# Mutations in an antibody Fv directed at TusB

The target was the sulfurtransferase complex subunit TusB from Gammaproteobacteria: MSSFDTLHILNKSPEHPRAAQCLDLLSEGDALLLTENGVLLLSAGSLPAIGKVFALSPDVSARGVGNMVGNATLVGFGDMVSLSLQARRVISW

The starting Fv, numbered sequentially along its heavy (HC) and light (LC) chains, was: VH: QVQLVQSGAEVKKPGASVKVSCKAFGYTFTNYYMHWVRQAPGQGLEWVGWILPNNGGTKYAQKFQGRVTMTRDTSISTAYMELSRLRSDDTAVYYCARGIGPDEIWDLGVWGQGTMVTVSS VL: DIQMTQSPSSVSASVGDRVTIACRASQDILDFLNWYQQRPGKAPQLLIYAADNLQSGVPSRFSGSGSGTDFTLTINSLQPEDFATYYCQQYFSEPMTFGGGTKLEIK

Here is the predicted structure of the unmutated complex.
């Protein structure tokens, strides 16, 4: 059985319209994985209150936001694979 | 080789503070999160927090928030953990630890030798 | 906090035996679980990461299995140097937490 209903993978910066669309669709039982410029959501303020939030560590390090993780869990590439396999569906934004 | 070397044992009275150091060798200090984990005598392991030496960012377990401060000096590749307002139940061996790679943050593959901190009246 | 429960708390076994150690999480942690060995007077050493991946330099007699809430560390053909305490650790949710440990004694 899947551990998440939907895994949302967001690689757009907080100012991008797709980021707002992603956060609007996020619901209880979902997970959010921040990758690439999506990790800048960590520095933009509060993370979403709904869903479990993860951030890809190489992207966090590359953008210097490691001290702004909040309640997000830092993960590696192998964990990203595990998250994807545990979701009923995956949406890449 | 990759190594973490910690400062020596400390004996403190209740109410005091202690500062433990952890010097890194054999790798790029700024690229890896440094964790602190403690172990009371005869007990299991307890995560205290991490510091990212690159920018000094920290995250502490809620239990220690307000009493712990983690810092670093990148010029000497050294991380520090300071615990204030010590109580007898802070008596433990304090370890610094690092992940097996810069991206494997939680897989603690490199450990210091530990620093015994004893808090007694 | 995610509670990690290990069983048994201690076990005695002979050289050559197969030993299994259980770890149960209070909630689903996927495969975000590590195993450590701690010999007396020493720092912990990583054995297994992400439930079933053997750390470099760890003998193949060690293996991990499980996902979700139930995990097992297995030592095949127990050796004298395996006398130690074993800890599981989750990293699915902060704070990172460890099991209470399983002490392995060699008869």
């Amino acid at each position: 059985m899947s551990s998440f209903d939907t895994l949302h993978i967001l690689n757009k910066s907080p100012e991008h319209p797709r980021a707002a669309q992603c956060l609007d669709l996020l619901s209880e039982g979902d997970a959010l994985l921040l990758t690439e410029n999506g990790v800048l959501l960590l520095s933009a303020g509060s993370l979403p209150a709904i869903g479990k939030v993860f951030a890809l560590s190489p992207d966090v390090s590359a953008r210097g936001v490691g001290n702004m993780v909040g309640n997000a869990t830092l993960v590696g590439f192998g964990d990203m694979v595990s998250l994807s396999l545990q979701a009923r569906r995956v949406i890449s934004w | 080789q990759v190594q973490l070397v910690q400062s020596g044992a400390e004996v403190k009275k209740p109410g005091a503070s202690v500062k433990v150091s952890c010097k890194a060798f054999g790798y790029t200090f700024t690229n890896y999160y440094m964790h602190w984990v403690r172990q009371a005598p005869g007990q299991g392991l307890e995560w205290v927090g991490w510091i990212l030496p690159n920018n000094g960012g920290t995250k502490y377990a809620q239990k220690f928030q307000g009493r712990v401060t983690m810092t670093r000096d990148t010029s000497i590749s050294t991380a520090y953990m300071e615990l204030s307002r010590l109580r007898s139940d802070d008596t433990a061996v304090y370890y610094c630890a690092r992940g097996i790679g810069p991206d494997e943050i939680w897989d603690l593959g490199v450990w210091g030798q530990g620093t015994m901190v004893t808090v007694s009246s | 906090d995610i509670q990690m429960t290990q069983s048994p708390s201690s076990v005695s076994a002979s050289v050559g035996d197969r030993v299994t150690i259980a770890c149960r999480a209070s909630q689903d942690i996927l495969d975000f679980l590590n195993w450590y060995q701690q010999r007396p007077g020493k720092a912990p050493q990583l054995l297994i990461y992400a439930a079933d991946n053997l750390q470099s330099g760890v003998p193949s007699r060690f293996s991990g299995s499980g996902s979700g809430t139930d995990f097992t560390l297995t030592i095949n053909s127990l050796q004298p140097e395996d006398f130690a305490t074993y800890y599981c650790q989750q990293y699915f949710s902060e704070p990172m937490t460890f099991g209470g440990g399983t002490k392995l004694e060699i008869k």

All structures and binding outcomes described here were computed rather than measured.

Round 1. The predicted affinity of the variant combining HC I105V, LC F32L and LC F92L came out far behind that of the starting design, which remained the reference. Originally, HC I105 lay against target S57 and L74, LC F32 against target D79 and L83, and LC F92 against target F4, K52 and F54. The smaller side chains may have left these surfaces poorly covered, but the variant could not be placed reliably and no mutation was isolated.

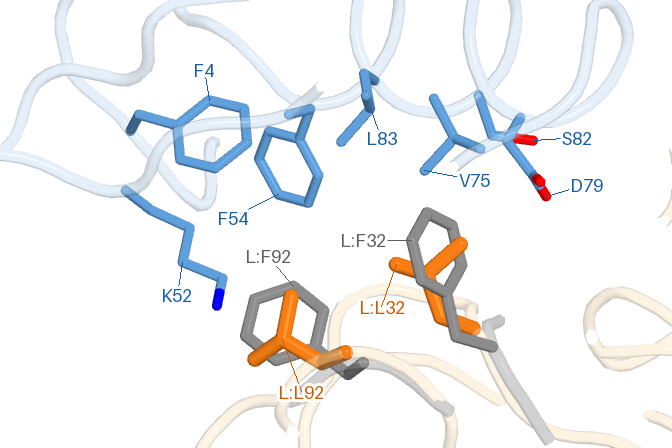
LC F92L and F32L near target F4, K52, F54, D79 and L83, with old side chains in gray, new ones in orange and target residues in blue. Only one of the repeated predictions is pictured each time, with dashes for its possible hydrogen bonds; the text goes by what most predictions agree on, which may be fewer bonds.

Round 2. Computationally, the binder carrying HC I105F bound unfavorably compared with the reference. Its position on the target was uncertain. A rigid ring may have fitted poorly where isoleucine had met target S57 and L74.

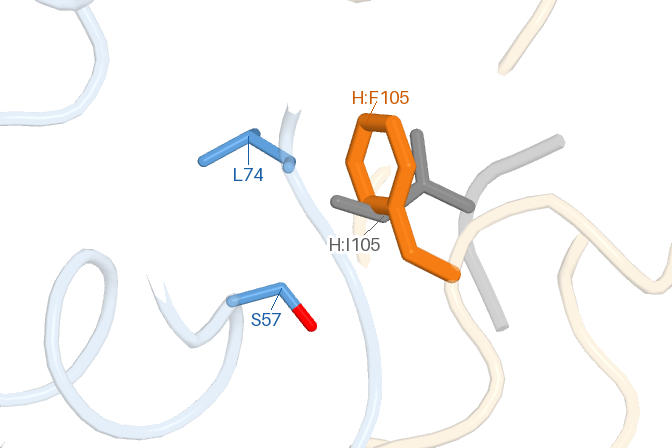
HC I105F beside target S57 and L74.

Round 3. With LC Y91L, predicted affinity fell sharply. The tyrosine had rested against target D79 and hydrogen-bonded to it. No dependable model of the complex emerged, but a leucine side chain cannot form that bond, which plausibly contributed to the loss.

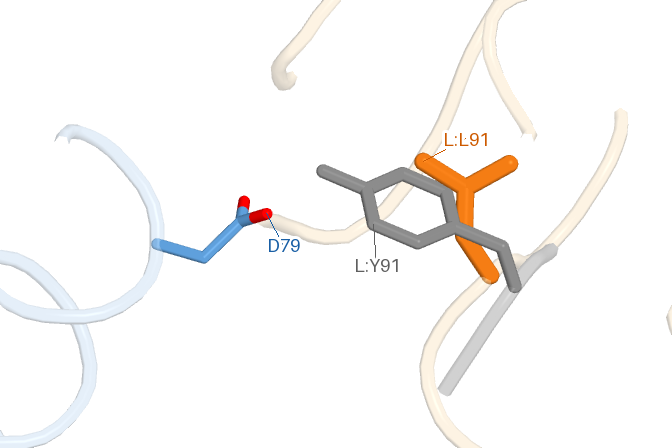
LC Y91L beside target D79, with the variant overlaid on the earlier design's pose.

Round 4. Set against the reference, the LC S93T variant came out far behind in predicted affinity. The serine had only grazed target K52 and T73, and the variant's binding geometry was unresolved, so the contacts did not explain a loss this large.

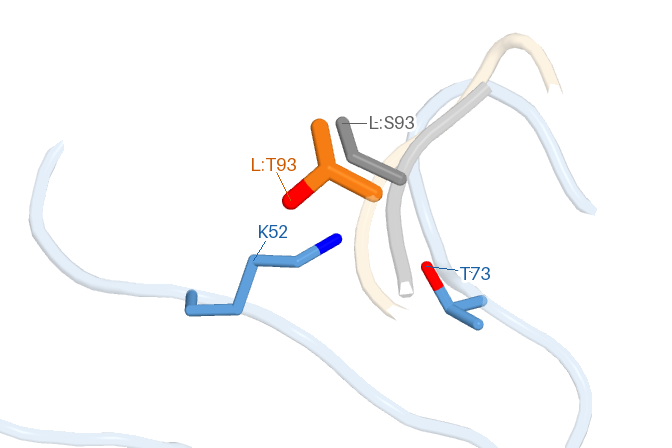
LC S93T near target K52 and T73.

Round 5. The binder carrying HC G57I and HC D107H was computed to bind more favorably than the reference, and replaced it. In CDR-H2, glycine had scarcely reached target N67, whereas isoleucine settled against target G66, where the lack of a side chain leaves the backbone accessible. HC residue 107 made no persistent target contact in either form. The added packing was a possible cause, although the mutations were not separated.

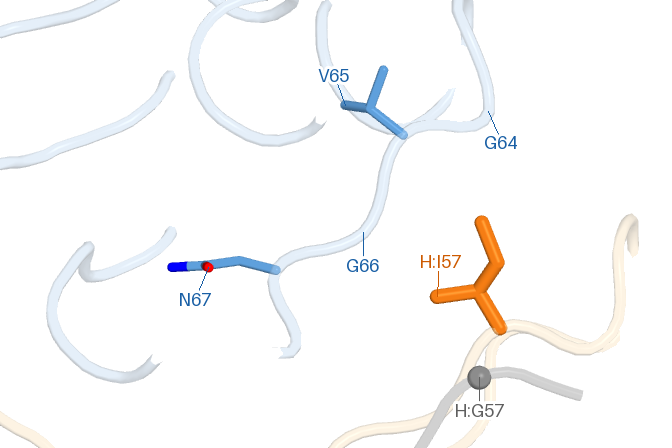
HC G57I beside target G64, V65, G66 and N67.

Round 6. With HC W50L, modelled affinity dropped steeply below that of the reference. This CDR-H2 tryptophan had made only marginal contact with target L74, and the variant gave no trustworthy pose. The ring may have mattered more for supporting nearby binder loops than for touching the target.

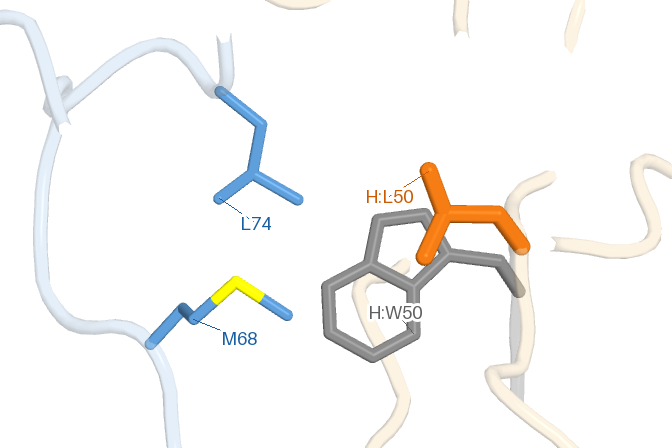
HC W50L near target M68 and L74.

Round 7. The predicted affinity of the LC D31F variant came out ahead, making it the new reference. The CDR-L1 aspartate had hydrogen-bonded to target S82, while phenylalanine spread across the helical residues D79, S82, L83 and Q86 of the target. Broader coverage and removal of a negative charge near D79 may both have helped. Elsewhere, HC W50, I57 and D103 gained packing against target G66, N67 and G76, respectively. HC Y33 and I105 lost theirs against target L74 and S57, and HC K59 lost its hydrogen bond to the target G70 backbone.

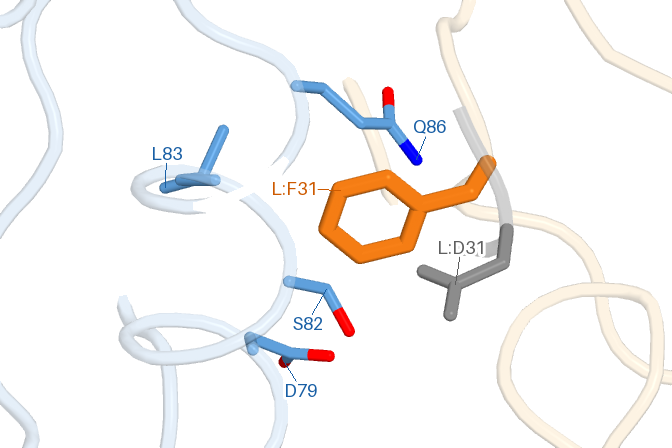
LC D31F beside target D79, S82, L83 and Q86.

Round 8. Retested in this background, the binder carrying HC I105F was predicted to bind less favorably than the reference. Phenylalanine kept the isoleucine's contact with target L74, but nearby HC D103 lost its hydrogen bonds to target S57 and F77 and its packing against G76. This suggested that the extra bulk displaced part of CDR-H3.

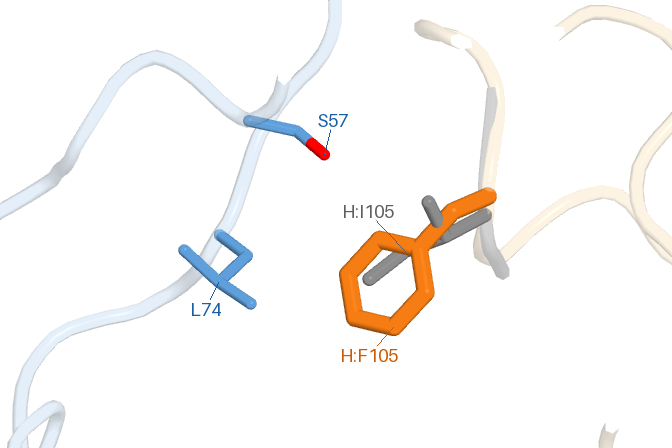
HC I105F with target S57 and L74.

Round 9. With HC K59Q and LC Y91N, predicted affinity fell far below that of the reference. HC residue 59 merely exchanged a glancing contact with target G70 for one with N67. LC N91 brushed target T73 but lost the tyrosine's hydrogen bond and packing at D79. LC F92 also lost a backbone hydrogen bond to target K52, while HC I105 regained target S57. Together with round 3, this suggested that LC position 91 needed tyrosine's reach as well as its polarity, although HC K59Q may have contributed.

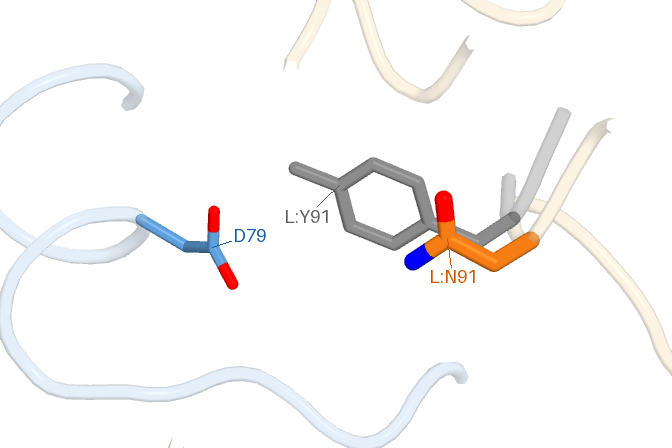
LC Y91N near target D79.

Round 10. The HC L52D variant came out ahead in computed affinity and became the reference. Leucine had simply leaned on target S61, whereas aspartate hydrogen-bonded to it, and HC N55 gained a bond to the same serine's backbone. Polar partners apparently suited this small hydroxyl-bearing residue well enough to outweigh a lost hydrogen bond between the LC F92 backbone and target K52.

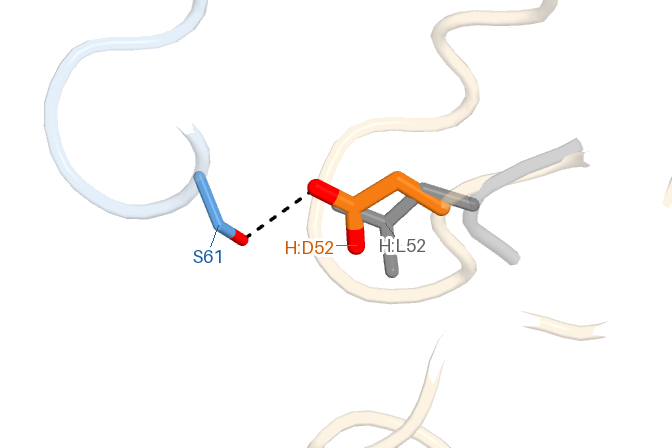
HC L52D beside target S61.

Round 11. Computationally, the binder carrying LC S93N bound comparably to the reference, and the mutation was not kept. Serine had only skimmed target T73. In the variant, the asparagine and the LC F92 backbone hydrogen-bonded to target K52, and HC N54 to target S61. Such bonds may do little more than replace bonds to water. Tolerance of asparagine hinted that threonine's branching near the backbone, rather than its size, was the difficulty in round 4, though the backgrounds differed.

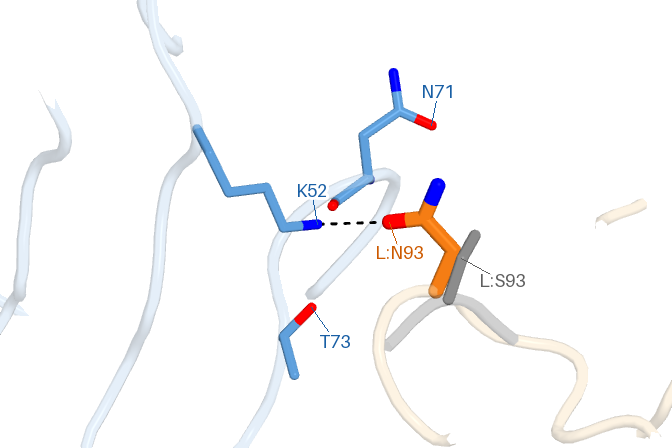
LC S93N near target K52, N71 and T73.

Round 12. With HC W50Y, predicted affinity stayed about where it was, and the reference was unchanged. Tryptophan had rested on target G66, while tyrosine made only faint contact with target L74. Given the large loss with leucine, an aromatic ring seemed more important here than the contact with G66.

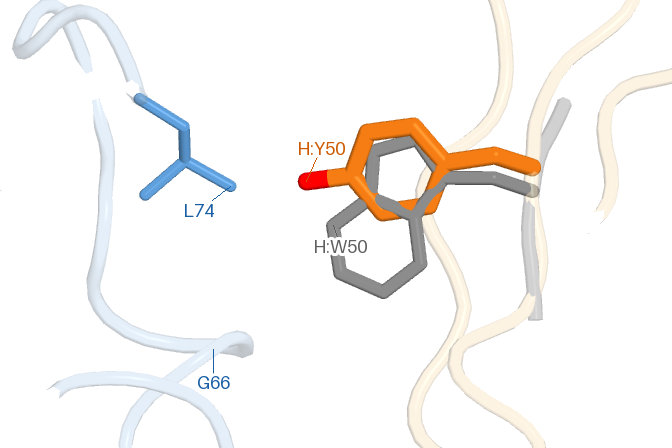
HC W50Y near target G66 and L74.

Round 13. The modelled affinity of the variant with HC Y33W, HC N54K and LC E94N came out ahead of the reference, and all three were carried forward. HC W33 covered target S61 and L74 as tyrosine had, HC residue 54 stayed at the fringe of S61, and LC residue 94 still had no stable target contact. In CDR-H3, HC I105 and W106 gained packing against target S57 and L74, respectively. A snugger fit around the larger ring or a more positive charge facing this acidic target could have helped, but no single mutation could be credited.

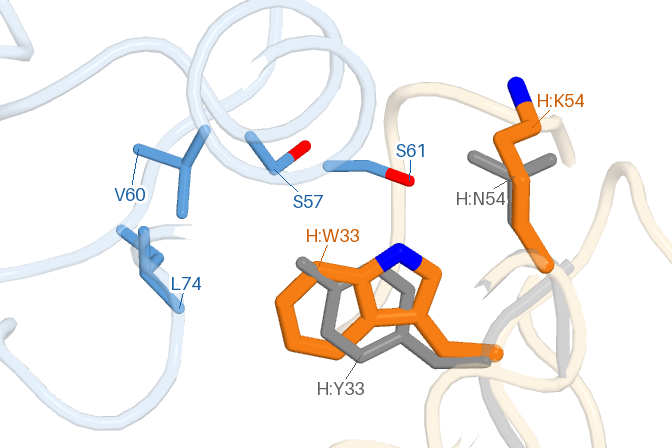
HC Y33W and N54K near target S57, V60, S61 and L74.

Round 14. The binder carrying LC L30I and LC F32W was computed to bind far less favorably than the reference. LC I30 kept target F4 and added Q86. LC F32 had covered target F54, T73, V75 and L83; tryptophan gave up T73 and V75 for packing and a hydrogen bond at D79. Meanwhile, LC F31 lost its packing against target D79 and L83, and LC Y91 its packing against D79. The larger ring may have crowded its neighbors, although its effect was not isolated.

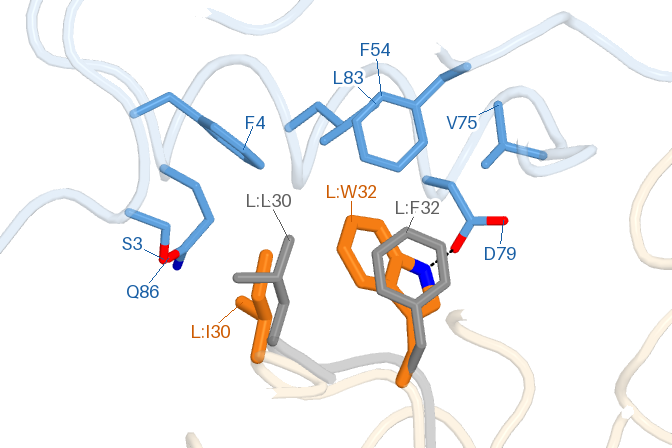
LC F32W and L30I near target F4, F54, V75, D79, L83 and Q86.

Round 15. With HC D103L and LC F32M, predicted affinity fell sharply, and the reference stood. HC L103 retained contact with target P58 and F77, including a hydrogen bond to the F77 backbone, but lost the packing against G76 and the bond from its own backbone to S57. LC M32 still reached target F54 and T73 but no longer V75 or L83. Either loss of coverage, or both, could have been responsible.

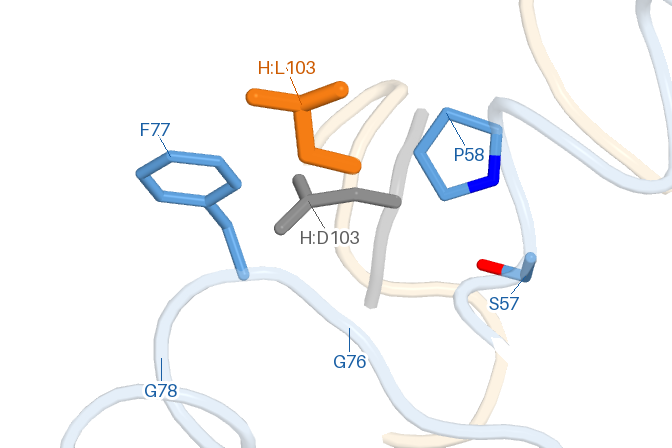
HC D103L near target S57, P58, G76, F77 and G78.

The best design came from round 13 and was predicted to bind far better than the starting Fv. It carried HC Y33W, L52D, N54K, G57I and D107H, together with LC D31F and E94N.

Its sequence was: VH: QVQLVQSGAEVKKPGASVKVSCKAFGYTFTNYWMHWVRQAPGQGLEWVGWIDPKNGITKYAQKFQGRVTMTRDTSISTAYMELSRLRSDDTAVYYCARGIGPDEIWHLGVWGQGTMVTVSS VL: DIQMTQSPSSVSASVGDRVTIACRASQDILFFLNWYQQRPGKAPQLLIYAADNLQSGVPSRFSGSGSGTDFTLTINSLQPEDFATYYCQQYFSNPMTFGGGTKLEIK

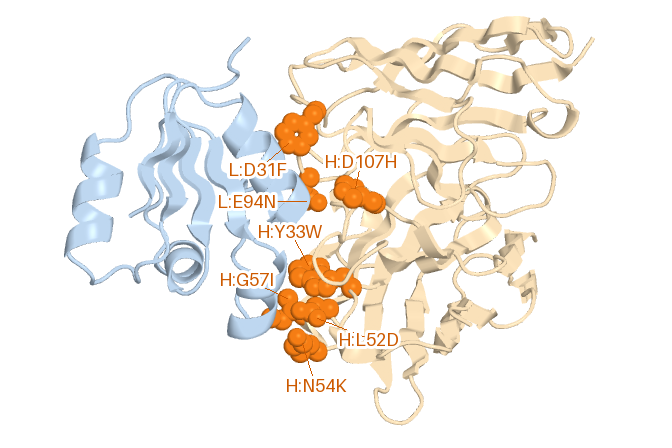
The final complex, with the target in pale blue, the binder in pale orange and side chains that differ from the start as orange spheres.

Overall, the predictions favored an aromatic light-chain surface. LC F31 lay along the target helix from D79 to Q86, LC F32 bridged target F54, T73, V75 and L83, LC Y91 hydrogen-bonded to target D79, and LC F92 covered target K52 and F54. In CDR-H2 they favored an aromatic residue at HC 50, a hydrogen-bonding aspartate at HC 52 facing target S61 and, less certainly, isoleucine at HC 57 against the target loop around G66. HC W33, I105 and W106 gathered around target L74, while HC D103 held CDR-H3 against target S57, P58, G76 and F77.

The predictions disfavored leucine at HC 50 or LC 91, phenylalanine at HC 105 and threonine at LC 93. Every variant that replaced LC F32, LC F92 or HC D103 also fared much worse, though always alongside other mutations. New hydrogen bonds alone did not ensure a predicted gain, and larger rings appeared to pay off only where the neighboring residues could accommodate them.